Engineer: The target is the sugar 3,4-ketoisomerase QdtA cupin domain-containing protein: MKILQGGFFEDHRGIVSFNNLLDLNLVKRMYVIENIDKEICRAWQGHQIEKRWFVAVNGLFEIKVVKIDDFKTPSDKLESESFVLKGKSMDSLYIEEGHATSIQALEPNSKLVVFSDYNLGEIKDDYKFDSQKWKH

The starting nanobody, numbered sequentially along the chain, is: EVQLVESGGGLVQAGGSLRLFCAASGFTIRKHLIAWLRQAPGKRREWVALINAGGQPVYADSVKDRFTISRDNAKNTVSLQMNSLKPEDTAIYFCARFGGNTKALWGQGTQVTVSS

Predicted starting complex, target first:
């Protein structure tokens, strides 16, 4: 996992927010997450093969990431790593294959763009684990 | 018993400084995202600063470059250094633990009053 630093430019017309480090040649699809309630946490979603890029375009998110040892029977003792994404900065969290994620908005009206390197339905790679499995 | 207790609030003149502390008991503060929020009279509670388990600080635009959040793992505390205080910073300041699929844990709050 690593942060690809974004940026923004502001003048009298408004703000242009950008990320010049995310390599769009790798991306096959995107979608947007916007939770109805800030107390909703989307955990734990795993991908053994897919790579993902997360970018907050509005608001504030905590993303927790766990490297999975065994997708069939993952250990309960795996440690998570926390990342905070803020919309104006446009930082991108790059997540390699073999990880599970927890996604929680920290402000109302937060919107998270997710990119993947596989088209929808191209592979069966969607693993879901109990939301309490890596509670930190 | 799991709790957060804020301290360090008080009355300060505009342009002054104040340091708040958030002490955790019953859990290890380093393992969690800890945030400072504030609520002025008649206003909604708003987030001002946070520090995640990895030690990444994040600030609201209104306090960036004036406030500094830090964590002392040995003392199990998070602190908020507030410099260049303005009357608009007057509020009850709360520290809170967020994380996972659990309800947030809140302290009782500490009053900060900035006089002109």
């Amino acid at each position: 996992m690593k942060i690809l630093q974004g940026g923004f430019f502001e003048d009298h017309r408004g703000i242009v927010s950008f990320n010049n480090l995310l390599d769009l040649n790798l991306v096959k699809r995107m979608y947007v997450i916007e939770n109805i309630d800030k107390e909703i946490c989307r955990a734990w979603q795993g991908h053994q093969i897919e790579k993902r890029w997360f970018v907050a375009v509005n608001g504030l998110f905590e993303i927790k990431v766990v490297k999975i040892d065994d997708f069939k029977t993952p250990s309960d003792k795996l440690e998570s790593e926390s990342f905070v994404l803020k919309g104006k900065s446009m930082d991108s969290l790059y997540i390699e294959e073999g990880h599970a994620t927890s996604i929680q908005a920290l402000e109302p009206n937060s919107k998270l763009v997710v990119f993947s390197d596989y088209n929808l339905g191209e592979i069966k790679d969607d693993y879901k684990f109990d939301s309490q499995k890596w509670k930190h | 018993e799991v709790q957060l207790v804020e301290s360090g609030g008080g009355l300060v003149q505009a342009g002054g400084s104040l340091r708040l502390f958030c002490a955790a008991s019953g859990f290890t503060i380093r393992k969690h995202l800890i945030a400072w929020l504030r609520q002025a009279p008649g206003k909604r509670r708003e987030w001002v600063a946070l520090i995640n388990a990895g030690g990444q600080p994040v600030y609201a635009d209104s306090v960036k470059d004036r406030f500094t959040i830090s964590r002392d793992n040995a003392k199990n505390t998070v602190s908020l250094q507030m410099n260049s205080l303005k009357p608009e910073d007057t509020a009850i300041y709360f520290c809170a633990r967020f994380g996972g699929n659990t309800k947030a844990l809140w302290g009782q709050g500490t009053q900060v009053t900035v006089s002109s």

Analyst: All structures and binding effects here come from computation rather than measurement.

Engineer: Gain, loss or no change from L33R?

Analyst: A large predicted loss. L33, in the binder's CDR1, rests against target E62. Arginine might seem a natural partner for that glutamate, but the mutant cannot be placed reliably on the target. A long, charged side chain may not fit where leucine does.

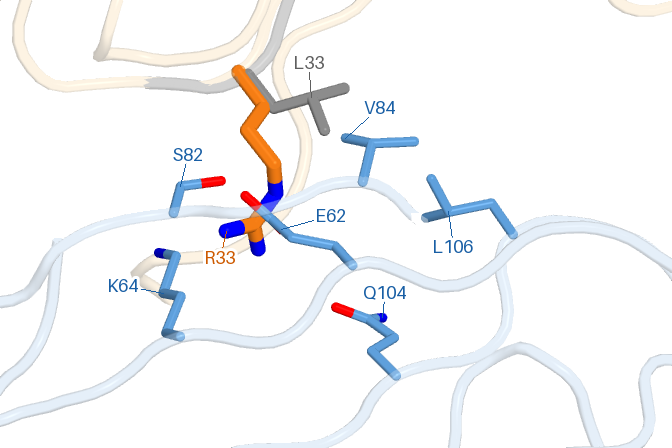
L33R overlaid on the starting pose near target E62, K64 and L106, with the old side chain gray, the new one orange and target residues blue. Dashes in these pictures mark polar contacts in a single prediction; only those that persist from model to model count as bonds in the text.

Engineer: Is the L50D and Y59W mutant going to bind the target worse?

Analyst: Yes, far worse in the prediction, with no dependable binding pose. In the binder's CDR2, L50 packs against target V84, and Y59 hydrogen-bonds through its backbone to target K86. Burying aspartate beside a valine is probably costly, though the bulky tryptophan could also be responsible.

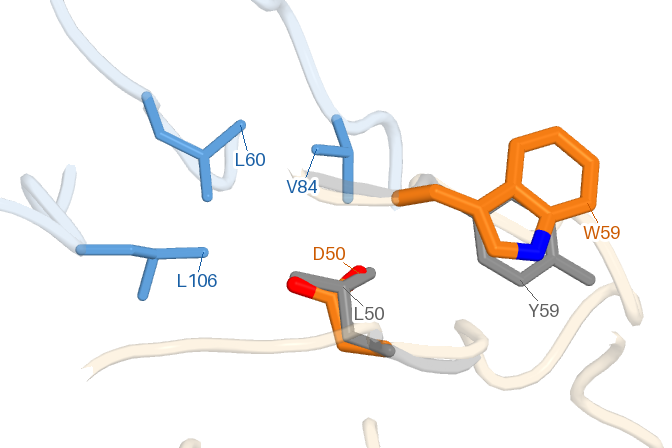
L50D and Y59W overlaid on the starting pose, with target L60, V84 and L106.

Engineer: True or false: L50V strengthens binding to the target.

Analyst: True, predicted binding improves greatly, and this becomes the running best. Binder residue 50 shifts its packing from target V84 to L60. Elsewhere, binder K31 gains a salt bridge to target E79, and lies against target H136 while hydrogen-bonding to its backbone. The smaller side chain, still hydrophobic, may let the nanobody settle more closely.

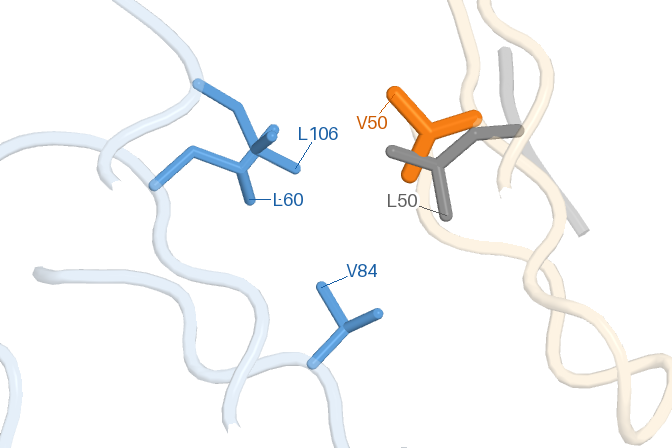
L50V beside target L60, V84 and L106.

Engineer: Does adding N52W make this a better binder?

Analyst: No, it is predicted to be a worse one. Binder N52, in CDR2, packs against target S82 and V84 and hydrogen-bonds to both the backbone and side chain of that serine. Tryptophan keeps all but the side-chain bond. CDR3 gains contacts, but binder K31 loses its partners and binder R45 approaches the like charge of target K38. The large ring may tilt the nanobody unfavorably.

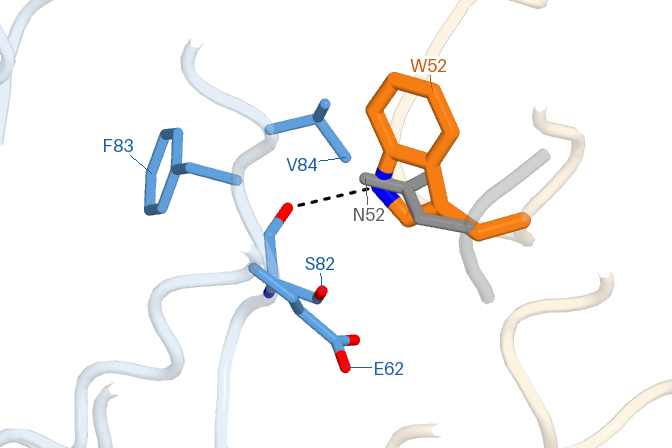
N52W with target E62, S82, F83 and V84.

Engineer: Suppose K31T and L33F go in together. What happens to binding?

Analyst: Predicted binding drops sharply, and no trustworthy pose emerges. In CDR1, threonine cannot reproduce binder K31's salt bridge to target E79, while phenylalanine may crowd target E62 and L106, against which binder L33 now sits. Either mutation could explain the loss.

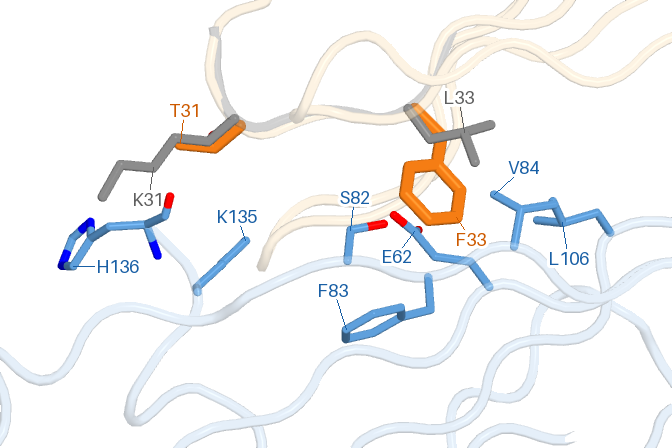
K31T and L33F overlaid on the earlier pose, with target E62, L106 and H136.

Engineer: Could you tell me whether Q56V with K103Y makes a weaker binder?

Analyst: Yes, a much weaker one by prediction. Binder Q56, in CDR2, lies against target V84 and hydrogen-bonds to its backbone, whereas valine makes no lasting contact. Binder N52 and K31 also lose hydrogen bonds. In CDR3, residue 103 only grazes target E39 as either lysine or tyrosine. That points toward losing the glutamine as the cause, although it is not isolated.

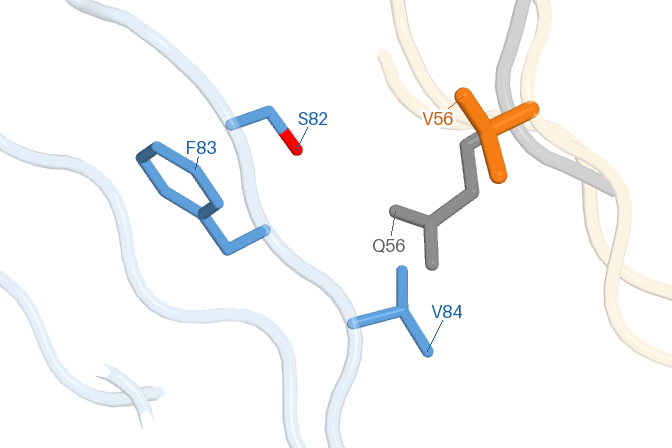
Q56V beside target S82, F83 and V84.

Engineer: Gain, loss or no change from L33F with Q56F?

Analyst: A large computed loss, with no reliable placement on the target. One ring replaces the binder leucine fitted against target E62 and L106, and the other removes the amide that bonds to target V84's backbone. Both are plausible liabilities, and their effects cannot be separated.

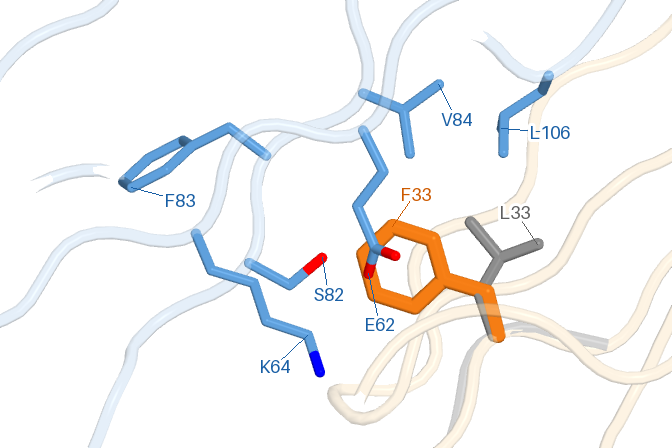
L33F overlaid on the earlier pose, with target E62, V84 and L106.

Engineer: Is the G99Y mutant going to bind worse?

Analyst: No, it is expected to bind about equally. Binder G99, in CDR3, only brushes target E62 and Q104. Tyrosine reaches target K135, and binder N101 gains a hydrogen bond to target C41's backbone. However, binder T102 stops packing against that lysine, and binder K31 loses its hydrogen bond to target H136. These changes seem to cancel, and the running best still carries only L50V.

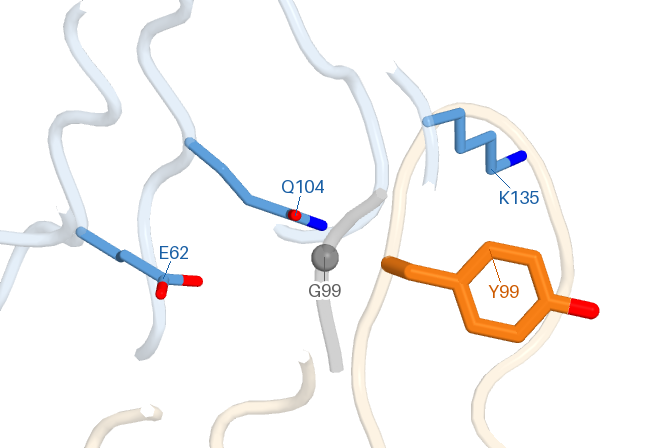
G99Y with target E62, Q104 and K135.

Engineer: True or false: V50R strengthens binding.

Analyst: False; modelled binding gets far weaker, and the pose becomes uncertain. Binder V50 sits against target L60, near V84 and L106. That hydrophobic patch probably offers neither room for arginine nor compensation for its charge.

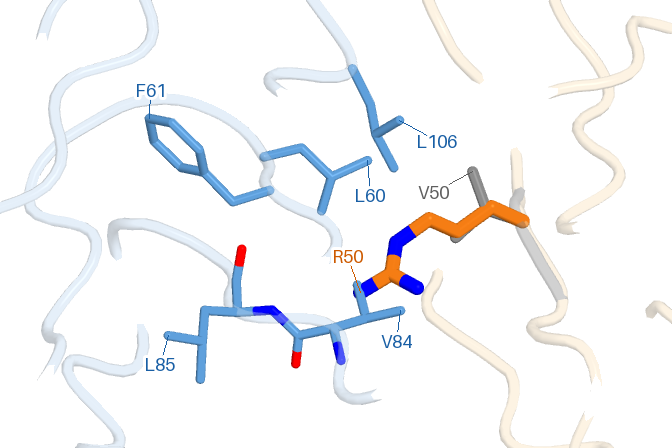
V50R overlaid on the earlier pose, with target L60, V84 and L106.

Engineer: Does L33H make this a better binder?

Analyst: No, a far worse one in the prediction, without a credible pose. Histidine is shorter than arginine and mostly uncharged, yet it also fails to replace the binder's leucine against target E62 and L106. This suggests that the spot favors leucine's shape and nonpolar surface.

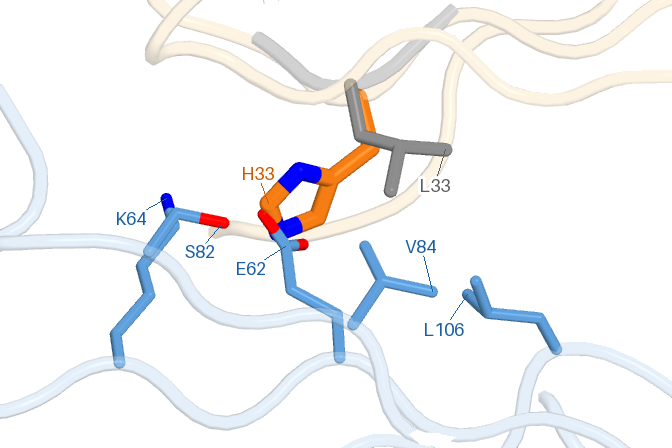
L33H overlaid on the earlier pose, with target E62, K64 and L106.

Engineer: What happens to binding if K31Q and Y59E are introduced?

Analyst: It is predicted to decrease. Glutamine at binder position 31 still lies against target H136, but loses the hydrogen bond to it and the salt bridge to target E79. Binder residue 59 keeps its backbone bond to target K86. The visible losses are at position 31, though the new glutamate may contribute too.

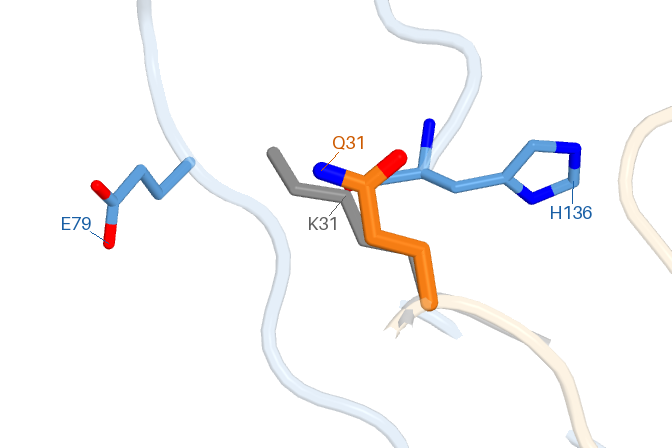
K31Q with target E79 and H136.

Engineer: I wonder whether T102Q makes this a weaker binder.

Analyst: Not weaker, just about equivalent in the prediction, so it is not carried forward. Binder T102, in CDR3, packs against target K135, which glutamine only skims. Binder N101 also loses its packing against target C41. Those contacts appear to matter little here.

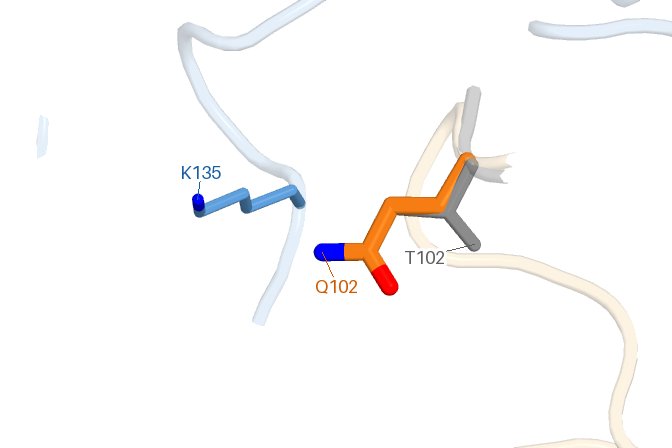
T102Q beside target K135.

Engineer: Gain, loss or no change from H32Y with P57I?

Analyst: A large predicted gain, and both join L50V in the running best. Binder H32, in CDR1, has no stable target contact, whereas tyrosine's longer side chain reaches target H136. Residue 57, in CDR2, has no steady partner before or after.

CDR3 also engages more closely: binder F98 packs against target Q104, and binder G99's backbone hydrogen-bonds to target E62 and K64. This may outweigh the losses, which include binder K31's salt bridge and hydrogen bond. Neither mutation can be credited alone, since replacing a proline could alter the backbone without touching the target.

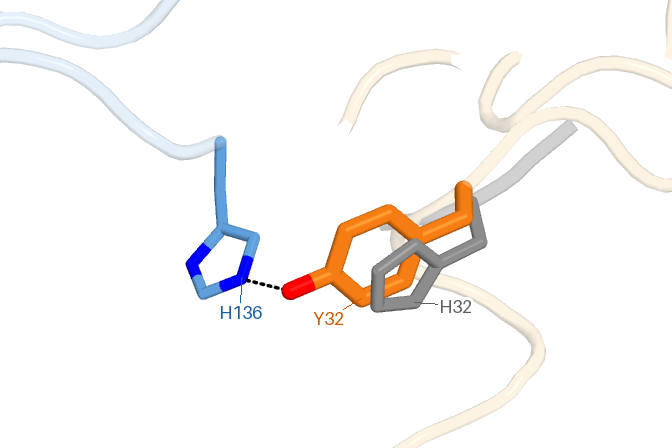
H32Y beside target H136.

Engineer: Is the L33R and F98D mutant going to bind worse?

Analyst: Yes, far worse as modelled, with no convincing pose. Binder L33 rests against target E62 and L106, and binder F98 against target Q104 and L106. The pair puts two charges where nonpolar side chains meet that leucine. L33R alone is already very damaging in the starting design, so F98D's share is unknown.

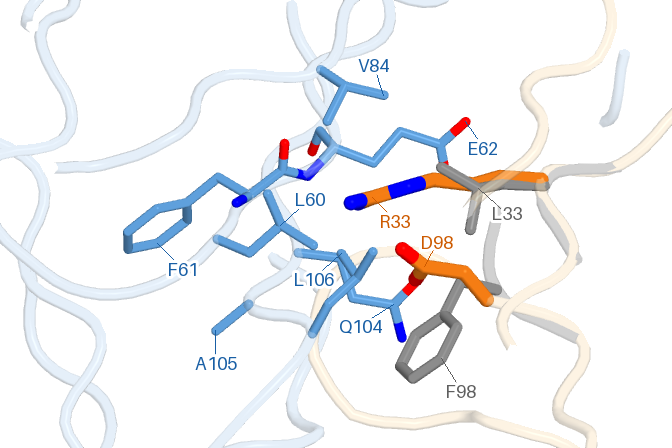
L33R and F98D overlaid on the earlier pose, with target E62, Q104 and L106.

Engineer: True or false: G99A strengthens binding.

Analyst: False; predicted binding gets weaker. Binder G99's backbone now hydrogen-bonds to target E62, K64 and Q104, while alanine makes only glancing contact with target Q104 and K135. Binder G100 switches its backbone bond from target Q132 to Q104, and binder K31 and F98 lose some packing. Glycine probably permits a close approach that a methyl group disturbs. The tolerance of tyrosine earlier may reflect a loop that has not yet formed those bonds.

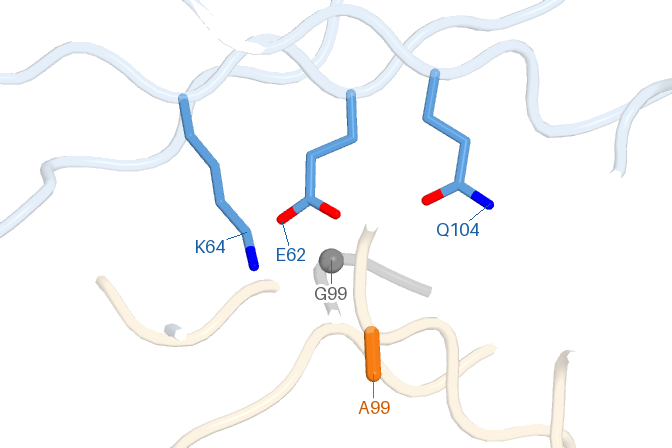
G99A with target E62, K64 and Q104.

Engineer: Do A53S and A104P make this a better binder?

Analyst: Yes, they are predicted to, and both enter the running best. In the binder's CDR2, A53 has no persistent contact, while serine lightly touches target S82. In its CDR3, A104 only grazes target E39 and Q104, while proline packs against E39, although binder W106 loses its hydrogen bond to that glutamate. Proline may also stiffen the loop, but the gain belongs to the pair.

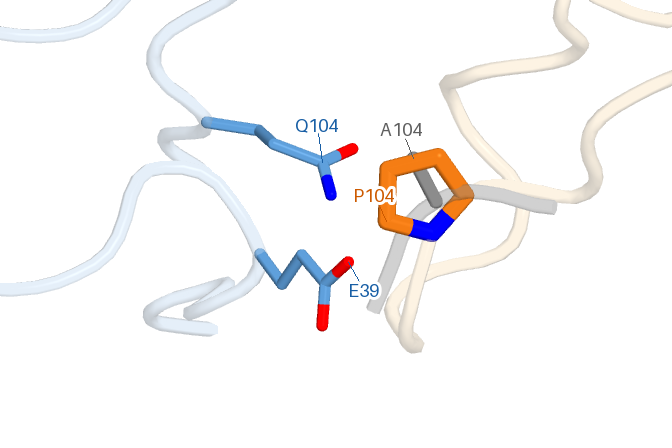
A104P with target E39 and Q104.

Engineer: Suppose V50I goes in. What happens to binding?

Analyst: It is expected to decrease, so valine stays. Binder V50 now rests against target V84. Isoleucine touches both target L60 and V84, but binder N101 loses its packing against target W44. As with leucine, one extra carbon may hold the nanobody away from contacts elsewhere.

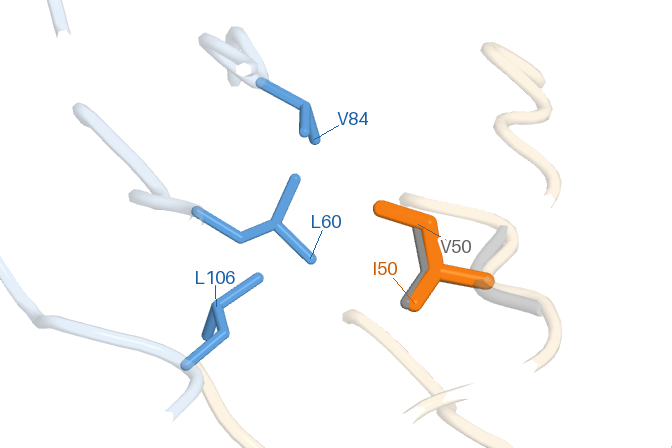
V50I beside target L60, V84 and L106.

Engineer: Which design comes out best overall?

Analyst: The one carrying H32Y, L50V, A53S, P57I and A104P. It has a confidently modelled interface and is predicted to bind far better than the start. Its sequence is: EVQLVESGGGLVQAGGSLRLFCAASGFTIRKYLIAWLRQAPGKRREWVAVINSGGQIVYADSVKDRFTISRDNAKNTVSLQMNSLKPEDTAIYFCARFGGNTKPLWGQGTQVTVSS

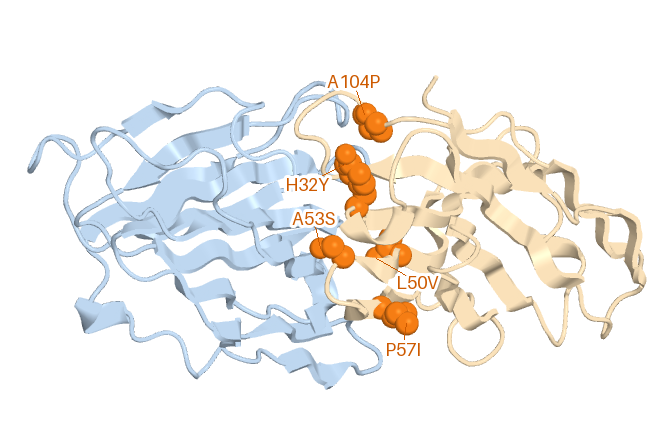
The final complex, with the target pale blue, the binder pale orange and the side chains that differ from the start as orange spheres.

Engineer: What does this target want from a binder?

Analyst: The predictions favor closely sized hydrophobic side chains facing target L60, V84 and L106. That means leucine at binder position 33 and valine at 50, supported by binder W47, V58 and F98. Beside them, they favor amides at binder positions 52 and 56, which hydrogen-bond to the target strand carrying S82 and V84. Binder D61 pairs with target K86 and K88, though no mutant tests it.

In CDR3, they favor glycine at 99, whose backbone bonds to target E62, K64 and Q104. Binder N101, also untested, sits against target C41, A43 and W44 and bonds to several nearby residues. Binder Y32 with I57, and S53 with P104, are favored as pairs.

The predictions argue against charge at binder positions 33 and 50, histidine at 33, tryptophan at 52, and alanine at 99 once that backbone is engaged. At 50, even leucine or isoleucine appears too large, so the favored side chain is the one that lets the rest of the interface close.